Engineer: The target is HTH tetR-type domain-containing protein: MSDSADSLREQRKRETSRALTDTARRLTSEQGFAGFTIEELCSEVGVSRRTFFNYFESKENAVFGFAATEPRQEELEHVFETGTGDLLDDFVALTIARFELFNPIDDARALLAVIEQEPKLIKAAFEQLAKNERRDRDLILRRLGDDADSEIRAEVLVYTVGALMRLSMDQLLNHHSADAFGALVLHRLKATRALFTPTQKAD

The starting minibinder is: MGRRPIIRAFVYYIGFDFGFFFSAFADEPDDDDDDDDEEILEEVEEFGEEVDLSPEETRFLFRLYRRELRRQ

The predicted pose of the binder on its target:
Amino acid sequence: MSDSADSLREQRKRETSRALTDTARRLTSEQGFAGFTIEELCSEVGVSRRTFFNYFESKENAVFGFAATEPRQEELEHVFETGTGDLLDDFVALTIARFELFNPIDDARALLAVIEQEPKLIKAAFEQLAKNERRDRDLILRRLGDDADSEIRAEVLVYTVGALMRLSMDQLLNHHSADAFGALVLHRLKATRALFTPTQKAD
Amino acid sequence: MGRRPIIRAFVYYIGFDFGFFFSAFADEPDDDDDDDDEEILEEVEEFGEEVDLSPEETRFLFRLYRRELRRQ
Repeated sequence: MSDSADSLREQRKRETSRALTDTARRLTSEQGFAGFTIEELCSEVGVSRRTFFNYFESKENAVFGFAATEPRQEELEHVFETGTGDLLDDFVALTIARFELFNPIDDARALLAVIEQEPKLIKAAFEQLAKNERRDRDLILRRLGDDADSEIRAEVLVYTVGALMRLSMDQLLNHHSADAFGALVLHRLKATRALFTPTQKAD
Repeated sequence: MGRRPIIRAFVYYIGFDFGFFFSAFADEPDDDDDDDDEEILEEVEEFGEEVDLSPEETRFLFRLYRRELRRQ
């Protein structure tokens, strides 16, 4: 009754979001980014302009695949925000789960082809990355509360996990690793903890 | 030509939303490598002007591209 309907609704939302991104990328390749409107994109996918803005903040973000709202992302973020476990472990788990949700390896190759044709889109990508950083800092601050050190902790957490993700992506893409991205991140998290946790003597 | 590796370096990192942009704007020691860095920086600055990047965005892209070239 309830679970089947919710699962089908979530599946349709993911399919719609993917169709918008795939169509936006195709139209960019065929007509140039300025060569189509949000209305034309929506007409090809079979959604309204209002529905489009439920998924993406902009036409640029549709091309990038940077959804404005994703119910599974919101649930993952809620679990993090209300969590009481280890902050670093919890944030790493969130970043891994979001990576799996967006499937960015396949997206990266498709996006590369589009941006090679339209390099000016890189500016909009930088703007979106800054917005995403602020979103995560705000999320972390909501979990930490209004303590004097909360802003510094949030900055350090975002920076530290970003570095782990960067190292893991370098391994995945440059060395053709067979390990899943999440395993690469967790391995680097373990190494990080070993460096910063004074270990007991072997004796 | 020069754009393709620079674009590739950028695109492969934007799929990872968090911390990456912030850490690229943090100061890194630039004192380690001098001669090759000047040529790389000129290429990146020309590209940044083409696509309207800020100085901070250009510095981020310089570090990404330099790392990609050294990996090769």

Analyst: Every structure and every change in binding here is computed, not measured.

Engineer: Should I expect the binder mutation F10V to leave binding intact, or change it?

Analyst: Change it, for the worse, the prediction says. In the binder's first helix, Phe10 lies against target Ile122, Ala125, Phe126 and Leu129. Valine reaches only Phe126, so it is probably too small for this hydrophobic patch.

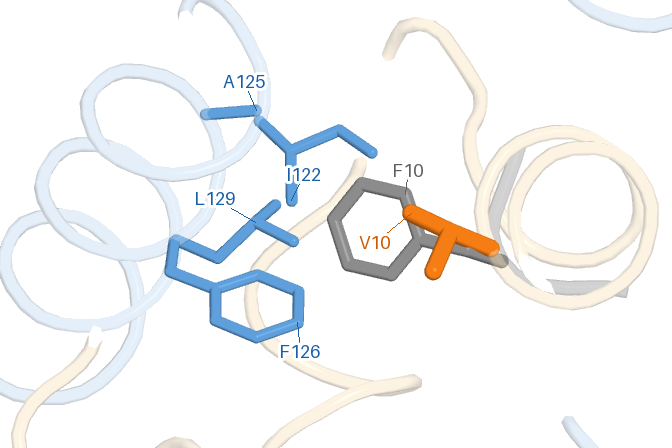
F10V beside target Ile122, Ala125, Phe126 and Leu129, with the old side chain gray, the new one orange and target residues blue. Only one of the repeated predictions is pictured each time, with dashes for its possible hydrogen bonds; the description keeps to bonds found in a majority of the models.

Engineer: Does F25L favour binding or disfavour it?

Analyst: Neither, as modelled. The binder's loop residue Phe25 has no consistent partner, while leucine meets target Arg166. Contacts lost elsewhere may offset that gain. The starting design remains the running best.

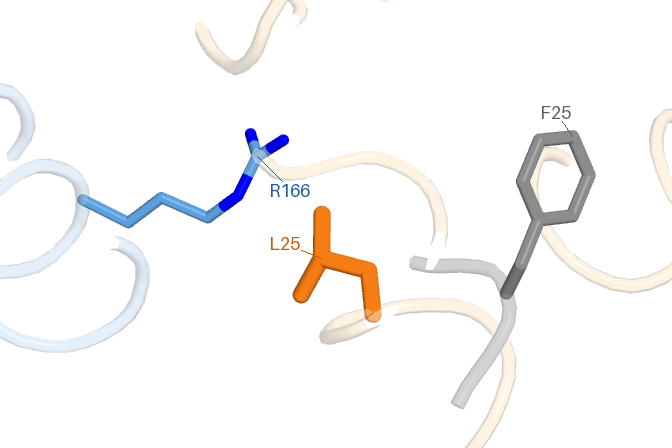
F25L near target Arg166, with the old binder overlaid on the new pose.

Engineer: Does the D17T variant bind less or more avidly than the running best?

Analyst: More avidly, by prediction, so D17T is carried forward. Binder Asp17 hydrogen-bonds to target Asn132, whereas threonine holds no steady contact. The benefit may be indirect: binder Phe18 now meets target Phe66 and Phe102, and binder Phe20 meets target Arg98.

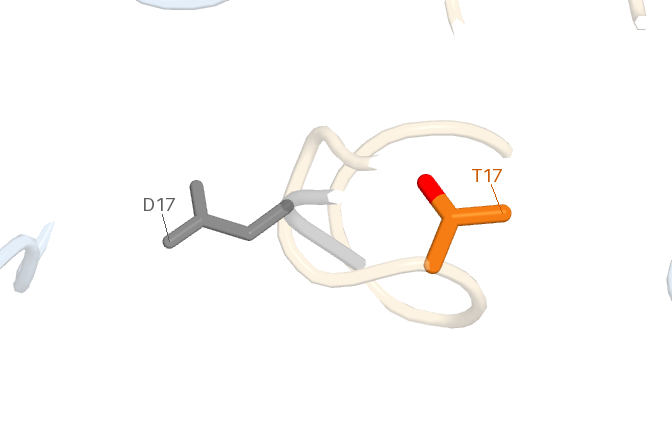
D17T, with the old binder overlaid on the new pose and no target residue close enough to draw.

Engineer: What is your verdict on F20Q: a help, a hindrance, or neither?

Analyst: Neither, in the predictions, so it is not kept. Binder Phe20 rests against target Arg98, Asn132 and Asp136. Glutamine instead hydrogen-bonds to Arg98, apparently a fair exchange in such polar surroundings.

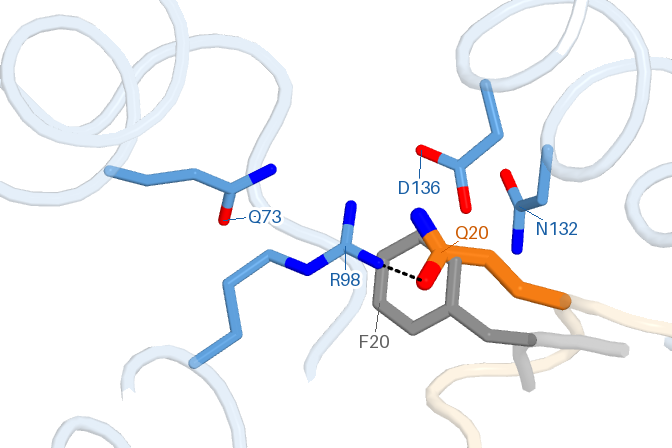
F20Q among target Gln73, Arg98, Asn132 and Asp136.

Engineer: Should I expect Y13E/V51I to preserve binding, or change it?

Analyst: Change it, much for the worse, with no reliable pose predicted. In the running best, binder Tyr13 touches target Leu129, and binder Val51 touches target Pro119 and Lys120. A charge beside leucine could be costly, but neither mutation is tested alone.

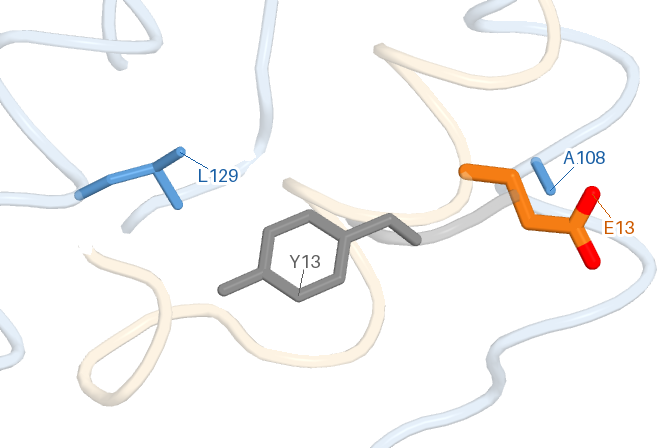
Y13E overlaid on the earlier pose, near target Ala108 and Leu129.

Engineer: Is F21G favourable or unfavourable for binding?

Analyst: Unfavourable, as computed. Binder Phe21 nestles among target Phe91, Thr95, Val158, Val161, Gly162 and Met165. Glycine only grazes target Asn132, presumably leaving that largely hydrophobic pocket empty. Binder Ser23 also loses its hydrogen bonds to target Glu133.

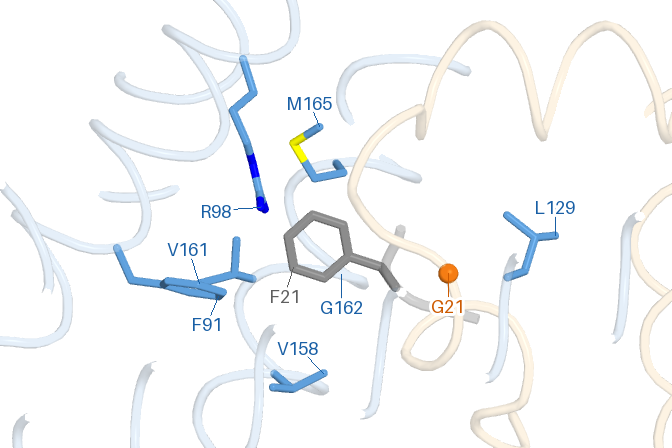
F21G with target Phe91, Val158, Val161, Gly162 and Met165.

Engineer: Would the F20D variant bind less or more avidly than the running best?

Analyst: Far less avidly, by prediction, and it cannot be placed with confidence. Since glutamine is tolerated here, losing the ring seems an insufficient explanation. Aspartate is shorter and charged, and may be repelled by target Asp136.

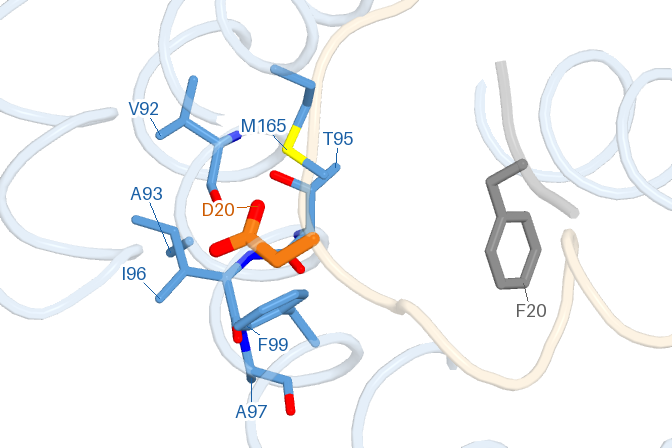
F20D overlaid on the earlier pose, with target Thr95, Ile96, Phe99 and Met165.

Engineer: Is A24L a help, a hindrance, or neither?

Analyst: A predicted hindrance. Binder Ala24 sits against target Tyr159, while leucine finds no lasting contact, and binder Ser23 loses its backbone hydrogen bond to target Glu133. The extra bulk may displace the loop.

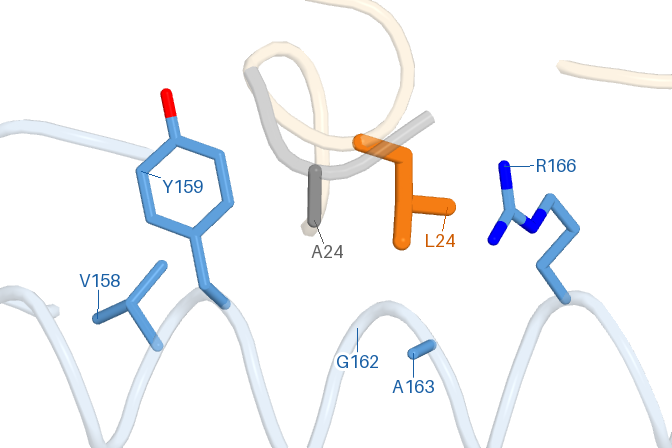
A24L near target Val158, Tyr159, Gly162 and Arg166.

Engineer: Will R8I leave binding intact, or change it?

Analyst: Change it, greatly for the worse, with no dependable pose modelled. Binder Arg8 leans on target Leu112, a neighbour that ought to suit isoleucine too, so the contacts do not explain this.

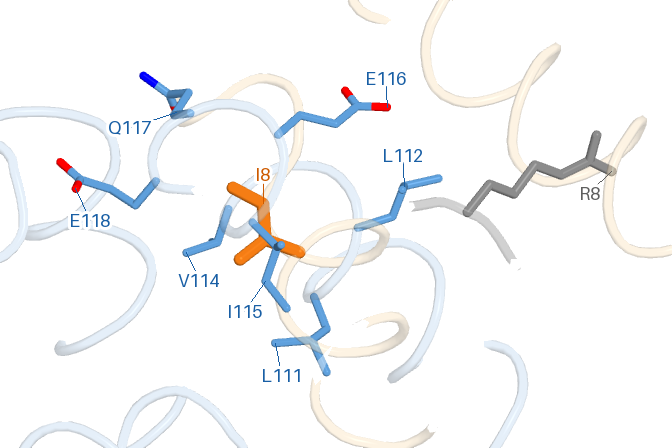
R8I overlaid on the earlier pose, near target Leu112, Ile115 and Glu116.

Engineer: Does F18G favour binding or disfavour it?

Analyst: It favours predicted binding and joins D17T in the running best. Binder Phe18 touches target Phe66 and Phe102 and makes a backbone hydrogen bond to Asn132; glycine just brushes Phe66 and Asn132. However, binder Val11 gains target Ile115, and binder Phe25 gains target Met165. A more flexible loop may let other residues settle.

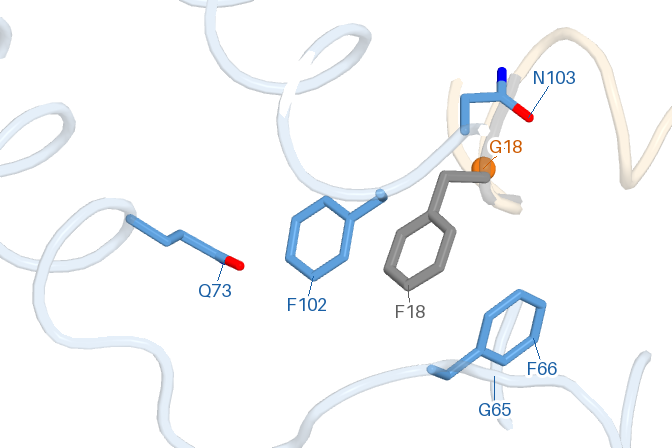
F18G near target Phe66, Phe102 and Asn103.

Engineer: Does F21M/F47Y bind less or more avidly than the running best?

Analyst: Less avidly, as modelled. Binder Met21 retains only target Gly162 from the ring's pocket. Binder Tyr47 keeps phenylalanine's contacts with target Pro119 and Ile122 and adds a hydrogen bond to the Pro119 backbone. Given F21G, the poorly filled pocket is the likelier cause, though this pair cannot prove it.

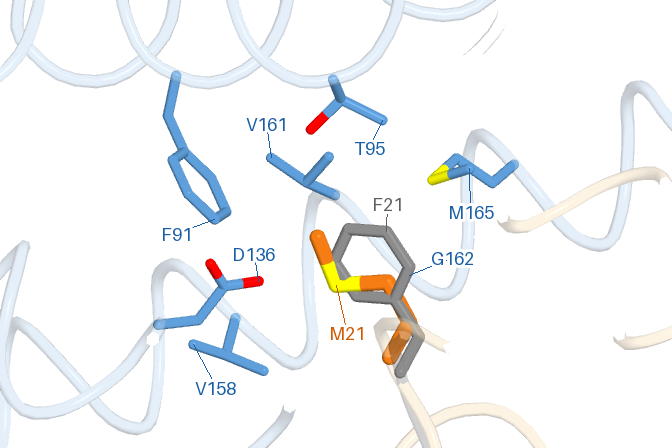
F21M with target Phe91, Thr95, Val161, Gly162 and Met165.

Engineer: What is your verdict on F16I: help, hindrance, or neither?

Analyst: Neither, really, by prediction, so Phe16 stays. This binder ring contacts target Ile105, Met169, Leu172 and Leu173; isoleucine contacts Met169 and Phe181. Another hydrophobic shape apparently serves about as well.

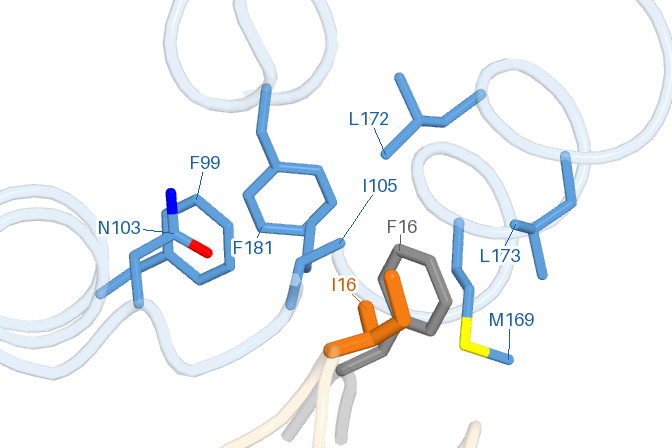
F16I among target Ile105, Met169, Leu172, Leu173 and Phe181.

Engineer: Should I expect F22Y/V51L to leave binding intact, or change it?

Analyst: Change it, for the better, in the predictions, and both mutations are carried forward. Binder Tyr22 keeps target Phe126 and Leu129 and adds Glu133, which may suit its polar tip. Binder Leu51 keeps target Pro119 and Lys120 and, being longer than valine, also reaches Ile122. Either or both could be responsible.

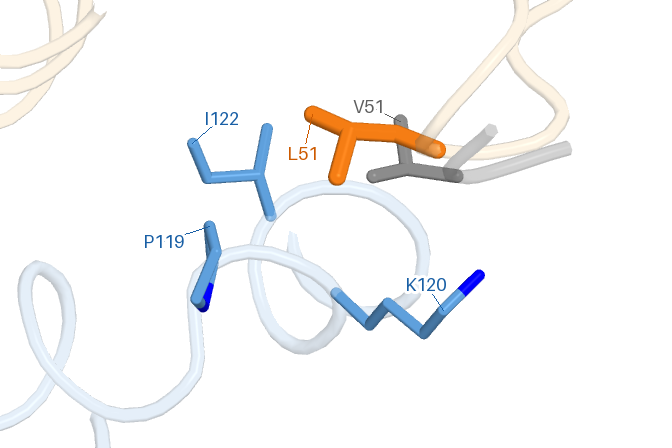
V51L beside target Pro119, Lys120 and Ile122.

Engineer: Does E50L work for binding or against it?

Analyst: Strongly against it, as computed, leaving no trustworthy pose. Binder Glu50 makes a backbone hydrogen bond to target Lys120, which leucine could in principle keep. Losing a negative charge near that lysine might matter, but the contact alone gives no explanation.

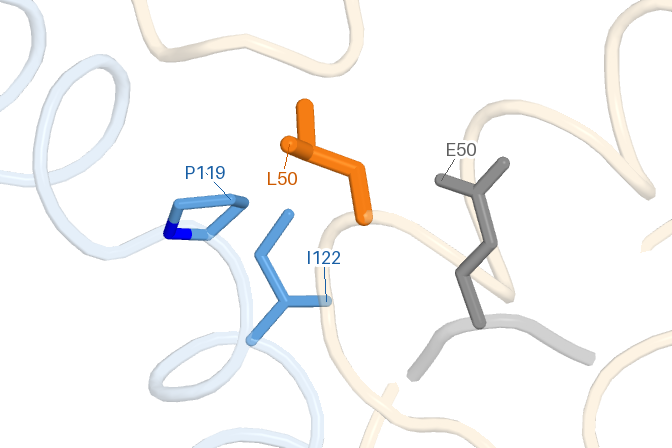
E50L overlaid on the earlier pose, near target Pro119 and Ile122.

Engineer: Would F16Y/R67A bind less or more avidly than the running best?

Analyst: Far less avidly, by prediction, with its placement uncertain. Tyrosine brings a hydroxyl to binder Phe16's hydrophobic site. Alanine removes binder Arg67's salt bridge to target Asp170, though also a like charge near target Arg166. The effects cannot be separated.

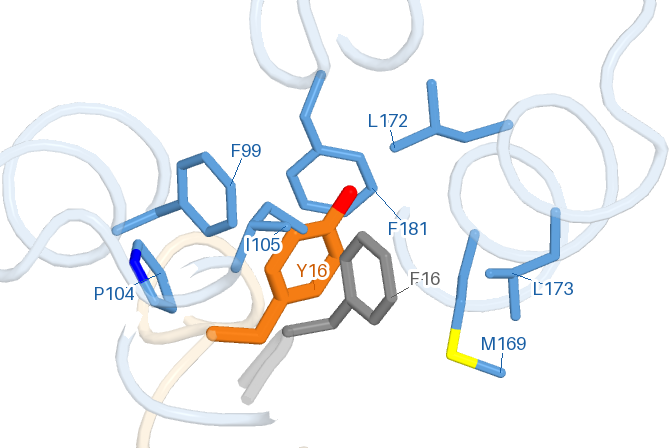
F16Y overlaid on the earlier pose, among target Ile105, Met169, Leu173 and Phe181.

Engineer: Is F10E/R67A a help, a hindrance, or neither?

Analyst: A large predicted hindrance, with no convincing pose. Glutamate puts a charge where binder Phe10 covers a hydrophobic patch, and alanine again cannot form the salt bridge. Both are plausible costs, and neither is isolated.

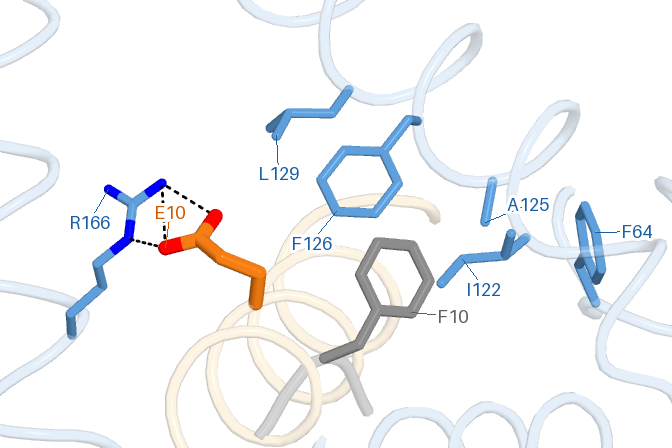
F10E overlaid on the earlier pose, near target Ile122, Ala125, Phe126 and Leu129.

Engineer: Should G15Y/L61V leave binding intact, or change it?

Analyst: Leave it about intact, as modelled, so neither is kept. Binder Gly15 hardly reaches the target, while tyrosine lies against target Phe99 and Ala108 and hydrogen-bonds to Asn103. Shortening binder Leu61 nearly removes its contact with target Phe126. Gain and loss may cancel.

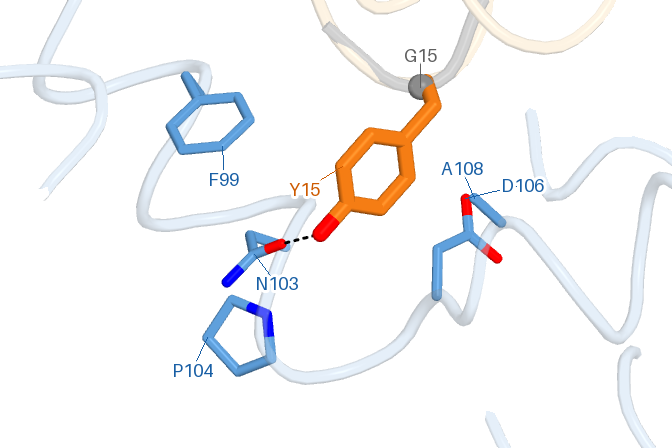
G15Y near target Phe99, Asn103 and Ala108.

Engineer: Does F21N/Y22F favour binding or disfavour it?

Analyst: Disfavours it, the prediction says. Binder Asn21, small and polar, keeps only target Met165 from the pocket. Binder Phe22 keeps target Leu129 but loses Phe126 and Glu133. This fits the other replacements of binder Phe21, although the reversion may contribute.

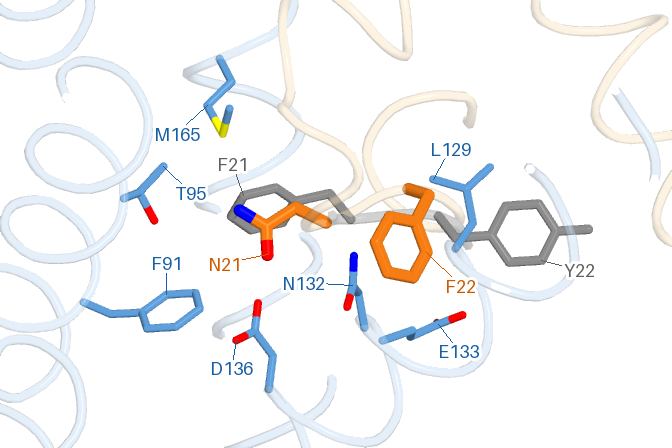
F21N/Y22F with target Phe91, Thr95, Leu129, Glu133 and Met165.

Engineer: Which design is best overall?

Analyst: The one carrying D17T/F18G/F22Y/V51L, predicted to bind far better than the start, with a confidently modelled interface: MGRRPIIRAFVYYIGFTGGFFYSAFADEPDDDDDDDDEEILEEVEEFGEELDLSPEETRFLFRLYRRELRRQ

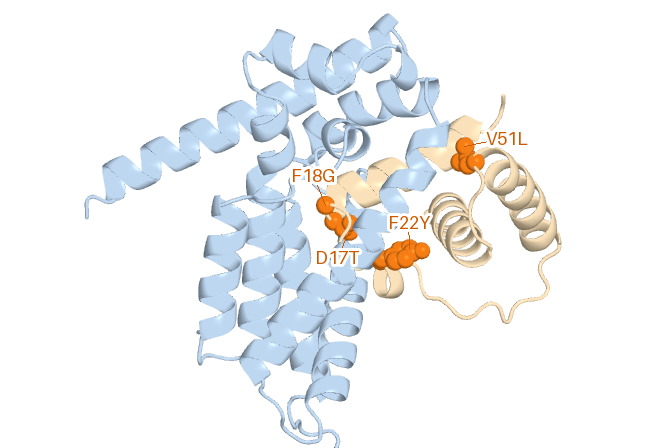
The final complex, with the target pale blue, the binder pale orange and side chains that differ from the start as orange spheres.

Engineer: What does this target want from a binder?

Analyst: The predictions favour large hydrophobic anchors: binder Phe10 on the target patch around Phe126 and Leu129, and binder Phe21 in the pocket lined by target Phe91, Val161 and Met165. Binder position 16 accepts phenylalanine or isoleucine, and position 20 phenylalanine or glutamine. Around these, they favour binder Thr17, Gly18 and a small Ala24, plus Tyr22 and Leu51 as a pair.

They disfavour shrinking either anchor, putting aspartate at binder position 20 or leucine at 24, and the hydrophobic replacements R8I and E50L. Glutamate at binder position 10 or 13, tyrosine at 16, isoleucine at 51 and alanine at 67 also warrant caution, though that evidence comes only from paired mutations.